Our target is a LarC family nickel insertion protein from Bacillales, or possibly one domain of it: MNQNEVISILECQMDDMTGEALGFAMEKLLEAGALDVYHTPIYMKKSRPGVLLTTLAPKKLESTLTNILLEETTTLGVRASASTRTILERKIVTVDTPYGPIRTKQAIKDGRIIRALPEYEDVKRVAREHNLPFQKVYRAVLDTKHE

Our starting binder is a nanobody, numbered sequentially along its chain: QVQLVESGGGLVQAGGSLRLSCAASGRTFDIRAMGWFRQAPGKEREIVGAIFWKAGITYYADSVRGRVTISRDYAQNTVYLQMNSLKPEDTAVYYCAAVDLRYVEFEDFEPAAYYWGQGTQVTVSS

Let's look at the site. The nanobody's CDR2 loop lies against a largely helical patch of the target, around E31, A32, K60, L61 and T64. CDR3 reaches the strands carrying the target's R90, I92 and R103. Everything I say about binding, structures and outcomes alike, is computed rather than measured. Each step makes one or more replacements in the best binder so far, which I call the template.

We begin with R32K, in CDR1. The prediction places it below the template, so we keep arginine. R32 hydrogen-bonds to the backbone of the target's L30, while the lysine version cannot be placed with confidence. Both residues are positive, so in this starting pose arginine's reach or hydrogen-bonding geometry may be what counts.

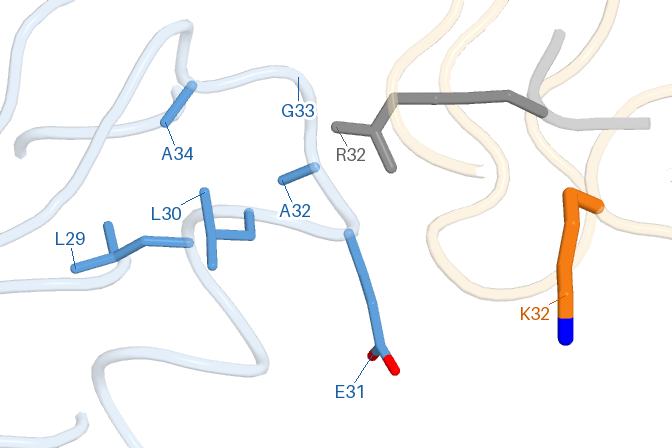
R32K beside target residues L29 to A34, with the old side chain gray, the new one orange and the target's residues blue. Only one of the repeated predictions is pictured each time, with dashes for its possible hydrogen bonds; the discussion ignores those that don't recur across predictions.

Next come R27M, Y59L and D100G together, and predicted binding goes up. R27 sits near the target's like-charged R125, whereas methionine makes no lasting contact. Position 59 gives up a hydrogen bond to the target's K60, and the leucine rests against both K60 and L61. Glycine at 100 loses a salt bridge to the target's R103. Elsewhere, the binder's D62 pairs with target K60, its Y114 engages target E119, and its R102 is no longer close to target R103. We can't divide the credit, and all three replacements enter the template.

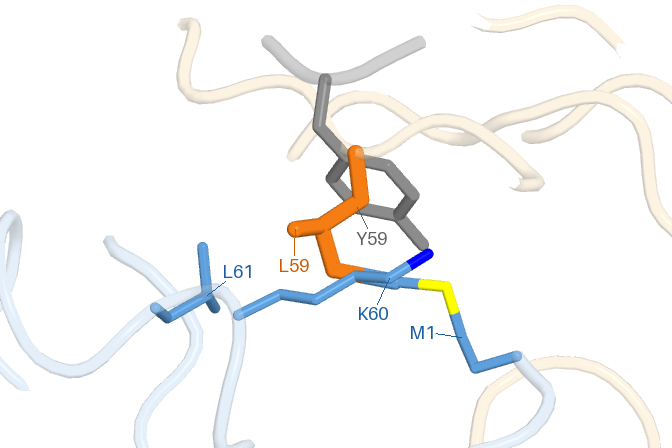
Y59L, with the target's M1, K60 and L61.

R102Y with A112L, both in CDR3, seems to enhance the modelled affinity. R102, by now salt-bridged to the target's E121, becomes a tyrosine that only grazes target I92 and K105. At 112, an alanine that hardly reaches the target's I92 becomes a leucine lying against both I92 and R90. The pose shifts, and the binder's D62 loses its salt bridge, while its E105 meets target L35 and R85, though it also nears the like-charged E5. Added hydrophobic packing is a plausible cause, but neither replacement is tested alone. Both go forward.

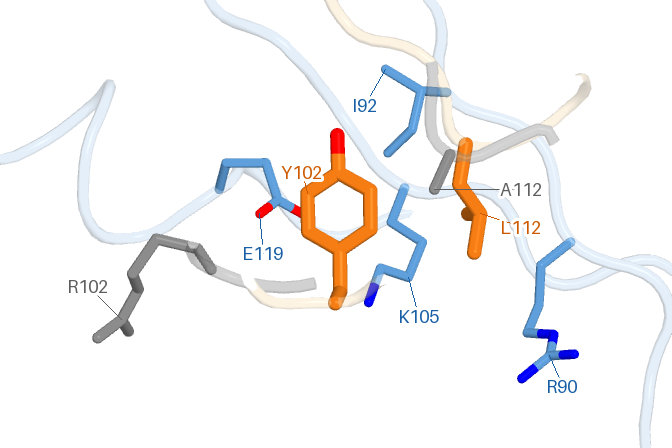
R102Y and A112L near the target's R90, I92, K105 and E119, with the old binder laid onto the new pose.

Now take L59F, Y102H and D108Y: a predicted regression from the template. Phenylalanine loses leucine's hold on the target's K60 and L61, and histidine merely brushes target E119 and E121. At 108, a salt bridge with the target's R90 gives way to packing against its I87. Either loss could hurt, and we keep none of these replacements.

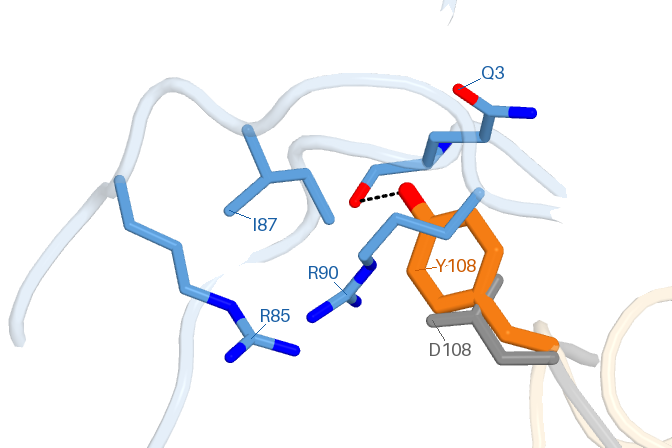
D108Y among the target's Q3, R85, I87 and R90.

With A55I and F106D, the computed affinity falls sharply, and the template stands. The binder's A55 fits against the target's E31 and A32, while its F106 just skims target K60. Isoleucine may be too bulky for alanine's place, but we have no reliable pose to inspect, and the new aspartate could also be responsible.

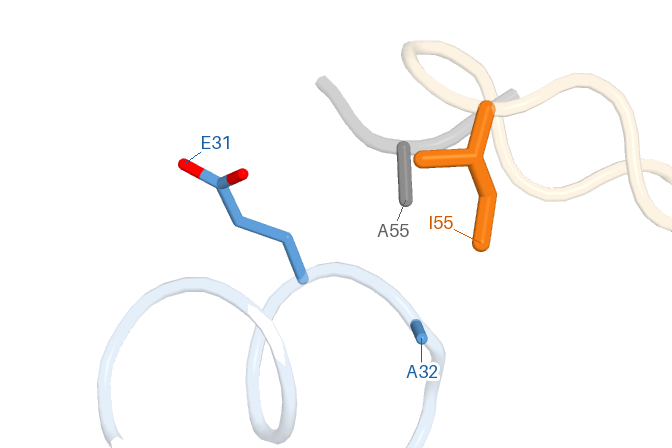
A55I beside the target's E31 and A32.

The next step is L59Y alone, which the calculation ranks below the template. Tyrosine recovers its hydrogen bond to the target's K60 and still lies along that residue, but the contact with L61 goes. In this template, leucine's nonpolar packing appears to be worth more than the hydrogen bond, so leucine stays.

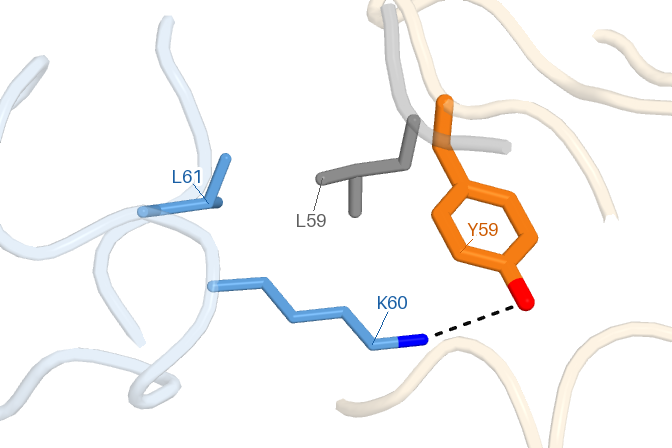
L59Y, with the target's K60 and L61.

For F52L, L59M and L112I, predicted binding goes down a long way. In the template, F52 covers the target's A32, G33 and L61, L59 meets target K60 and L61, and L112 meets target R90 and I92. The variant has no trustworthy pose, and we drop it. All three positions remain hydrophobic, which suggests that shape matters somewhere among them.

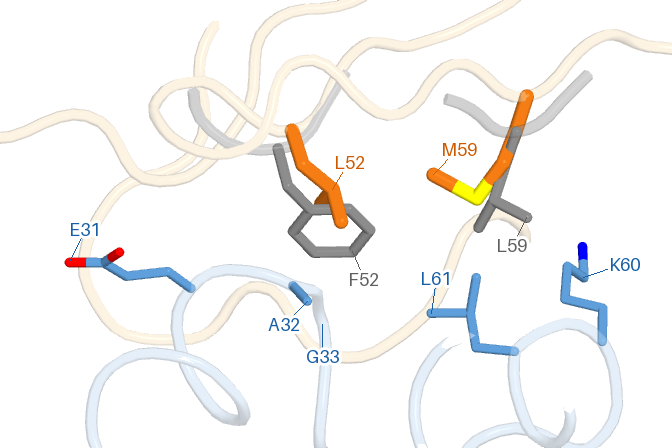
F52L and L59M near the target's E31, A32, G33, K60 and L61.

Combining F52R, L59Y and P111E seems to diminish the expected affinity greatly. Arginine puts a charge where the aromatic ring sat, and tyrosine repeats an earlier setback. Glutamate replaces a proline whose backbone hydrogen-bonds to that of the target's I92, and may loosen the loop. Without a dependable structure these remain guesses, and the template is unchanged.

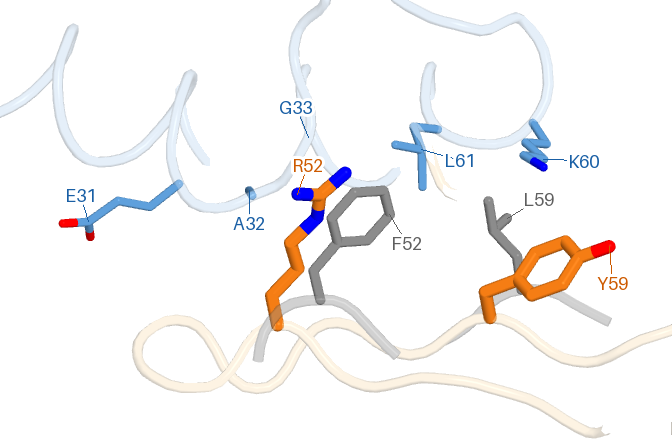
F52R and L59Y, with the target's E31, A32, G33, K60 and L61.

On to V104D, in CDR3: no predicted change from the template. Valine makes only glancing contact with the target's L35, whereas aspartate forms a salt bridge with target R90. Meanwhile the binder's E105 comes off L35. Gain and loss may cancel, and we stay with valine.

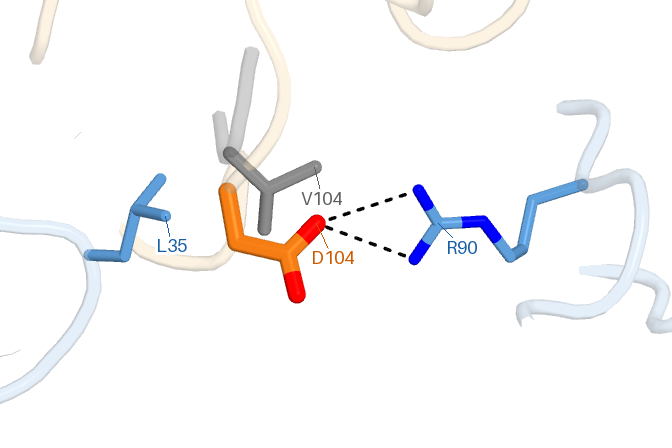
V104D, with the target's L35 and R90.

With F52R and L112A, the modelled affinity falls steeply, and no convincing pose emerges. We have removed the ring that covers the target's A32, G33 and L61, and shortened the side chain that meets its R90 and I92. That probably weakens both parts of the site, though we can't separate the effects. Neither replacement is kept.

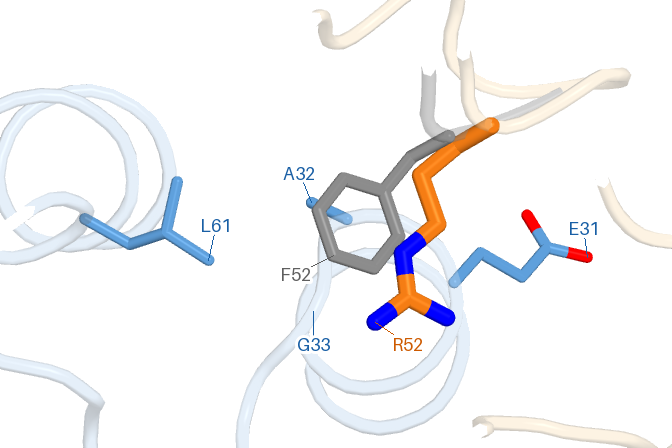
F52R beside the target's E31, A32, G33 and L61.

The prediction for A55P with A113G puts it far below the template, so both alanines remain. A55 nestles against the target's E31 and A32, and A113 lightly touches target I92. Proline restricts a backbone and glycine frees it, so either might disturb its loop, but the pose is too uncertain to tell.

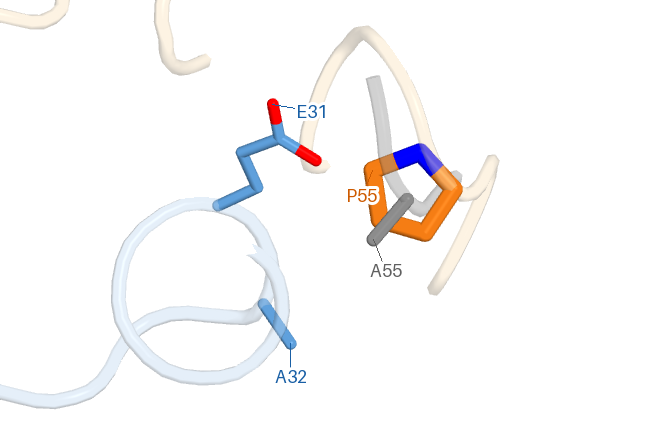
A55P next to the target's E31 and A32.

When we try I57N, in CDR2, predicted binding stays put. Asparagine preserves isoleucine's packing against the target's A32 and T64 and adds a hydrogen bond to the A32 backbone. Perhaps that bond just repays the cost of taking an amide out of water. The template is left as it is.

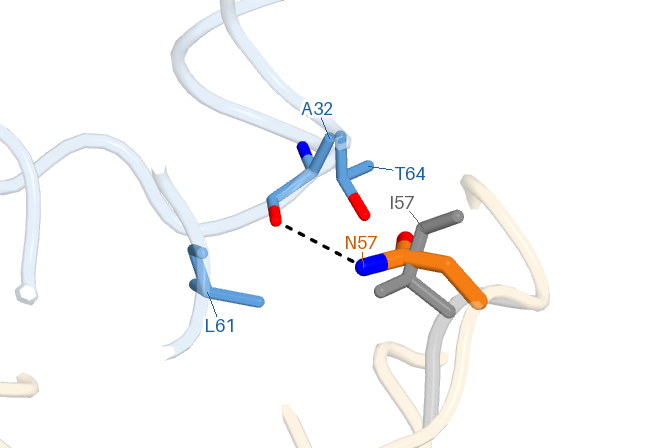
I57N among the target's A32, L61 and T64.

E105D seems to leave the computed affinity intact. The shorter acid keeps the salt bridge with the target's R85 and remains near its E5, but no longer rests on its L35. That packing apparently adds little here. We keep glutamate.

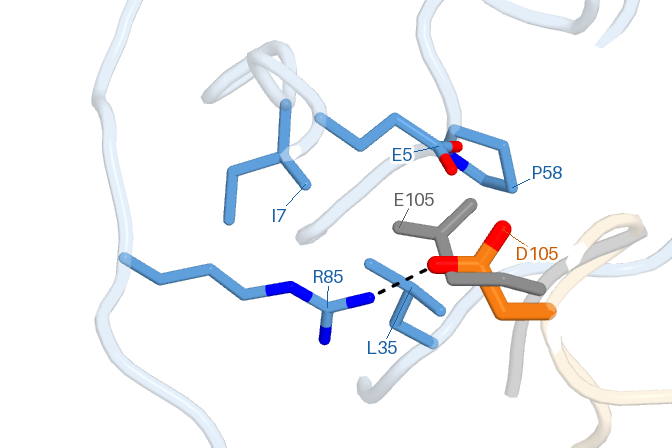
E105D, with the target's E5, I7, L35, P58 and R85.

Now F52S on its own: a large predicted regression. Serine is too small to span the target's A32, G33 and L61 as phenylalanine does, and the binder finds no well-defined placement. This step isolates position 52, and suggests that losing the ring could also account for the setbacks involving leucine or arginine there. F52 stays.

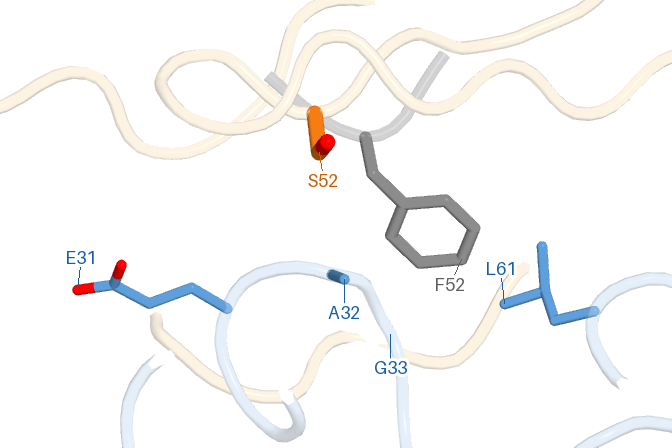
F52S beside the target's E31, A32, G33 and L61.

With I57N and G100D, the predicted affinity rises, and both join the template. Asparagine again adds its hydrogen bond to the target's A32 backbone. Aspartate restores the salt bridge to target R103, where glycine offered no stable contact. The pose shifts, bringing the binder's L101 onto target E119 and E121 and its D62 back to target K60. The binder's R32 loses its hydrogen bonds to the target backbone, and its A55 leaves target E31. Since I57N alone makes no clear difference, I infer that D100 supplies the gain, by itself or together with N57. Notice that D100G was part of an earlier improvement, so a successful group can contain a replacement worth undoing.

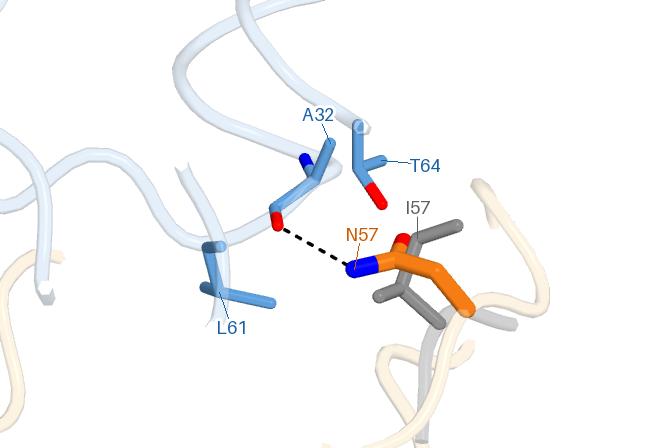
I57N, with the target's A32, L61 and T64.

Next is Y103R in the binder, which the calculation places above the template. By now the tyrosine lies against the target's L30, L35 and D36. Arginine keeps the packing on the leucines and forms a salt bridge with D36. Its long hydrocarbon stem and charged tip seem well matched to a greasy patch with an acid beside it, and we carry it forward.

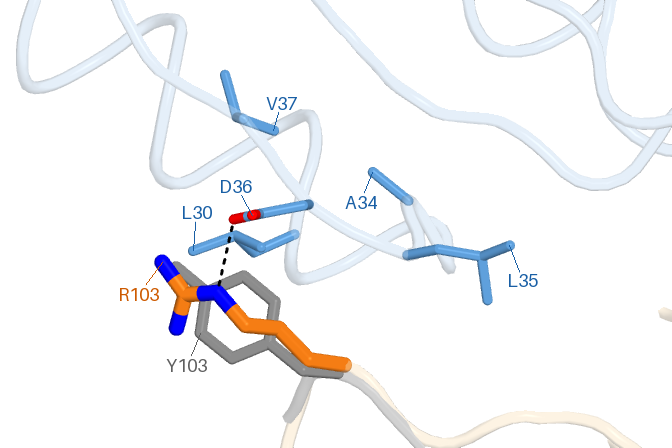
The binder's Y103R among the target's L30, A34, L35, D36 and V37.

For D100E with R103Y, predicted binding goes down sharply. Glutamate still pairs with the target's R103. The binder's restored tyrosine, however, sits on target I92, away from L30, L35 and D36. In the shifted pose, the binder's L101 and Y102 lose packing too, although its E105 gains a salt bridge with target R90. Undoing the previous gain probably explains part of this, and the longer acid may add to it. We keep neither.

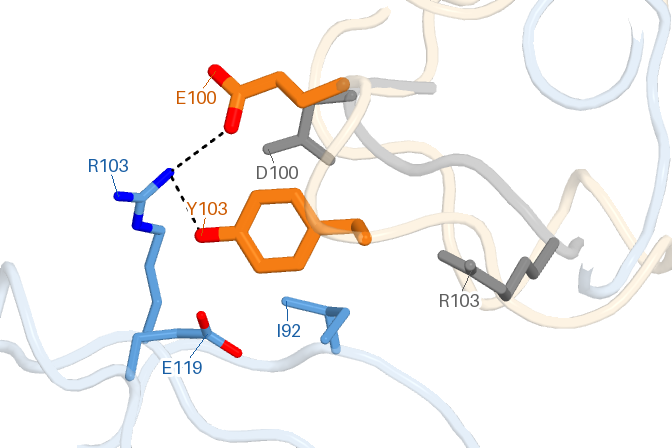
The binder's R103Y and D100E near the target's I92, R103 and E119, with the old binder laid onto the new pose.

L59Y, tried on the current template, seems to leave the modelled affinity intact. Tyrosine keeps contact with the target's K60 and again loses L61. This time the binder's F106 settles against target P58 and L61, while its K54 loses a salt bridge with target E31. F106 may be covering for the missing leucine, which would explain why the same replacement cost more earlier. We retain L59.

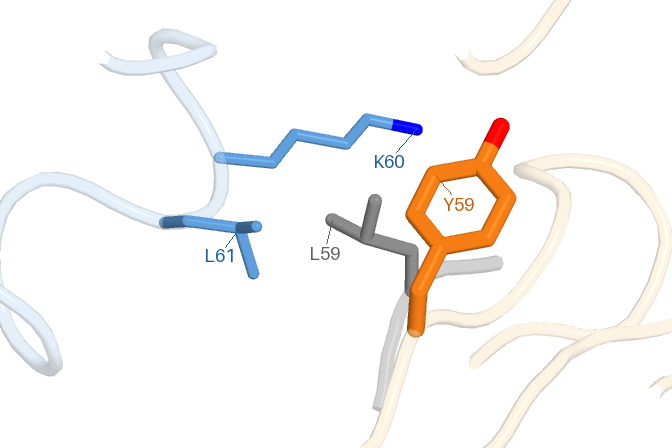
L59Y beside the target's K60 and L61.

The best design therefore carries R27M, I57N, Y59L, R102Y, Y103R and A112L. It is predicted to bind far better than the start, with a confidently modelled interface: QVQLVESGGGLVQAGGSLRLSCAASGMTFDIRAMGWFRQAPGKEREIVGAIFWKAGNTLYADSVRGRVTISRDYAQNTVYLQMNSLKPEDTAVYYCAAVDLYRVEFEDFEPLAYYWGQGTQVTVSS

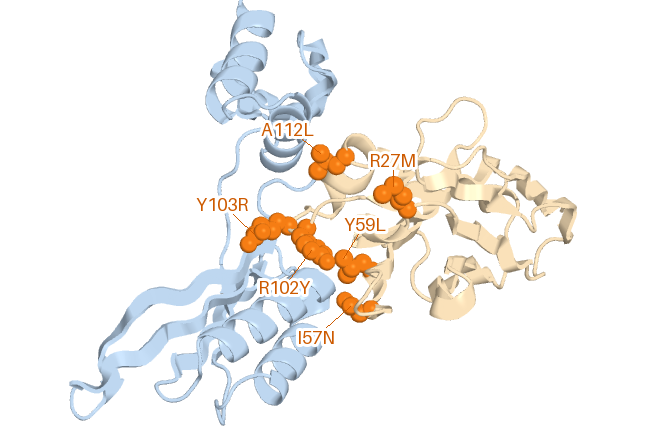
The whole final complex, with the target pale blue, the binder pale orange and the side chains that differ from the start as orange spheres.

So what does this target want? On the helical patch, the predictions favor phenylalanine at binder position 52, over the target's A32, G33 and L61. Around it they favor a small alanine at 55 and leucine at 59, with tyrosine tolerated at 59 only in some settings. Position 57 accepts isoleucine or asparagine, and the binder's K54 and D62 pair with target E31 and K60.

In CDR3, they favor arginine at 103 for the target's L30, L35 and D36, with hydrophobic packing from the binder's L101, Y102, P111 and L112. Acids answer the target's arginines: binder D100 meets target R103, E105 meets target R85, and E107 and D108 meet target R90.

Above all, the predictions argue against giving up F52. They also disfavor lysine at 32 and, on the weaker evidence of combined replacements, isoleucine or proline at 55 and any of the tested departures from leucine at 112. And a new salt bridge or hydrogen bond does not guarantee a predicted gain, so always check what packing is lost in exchange.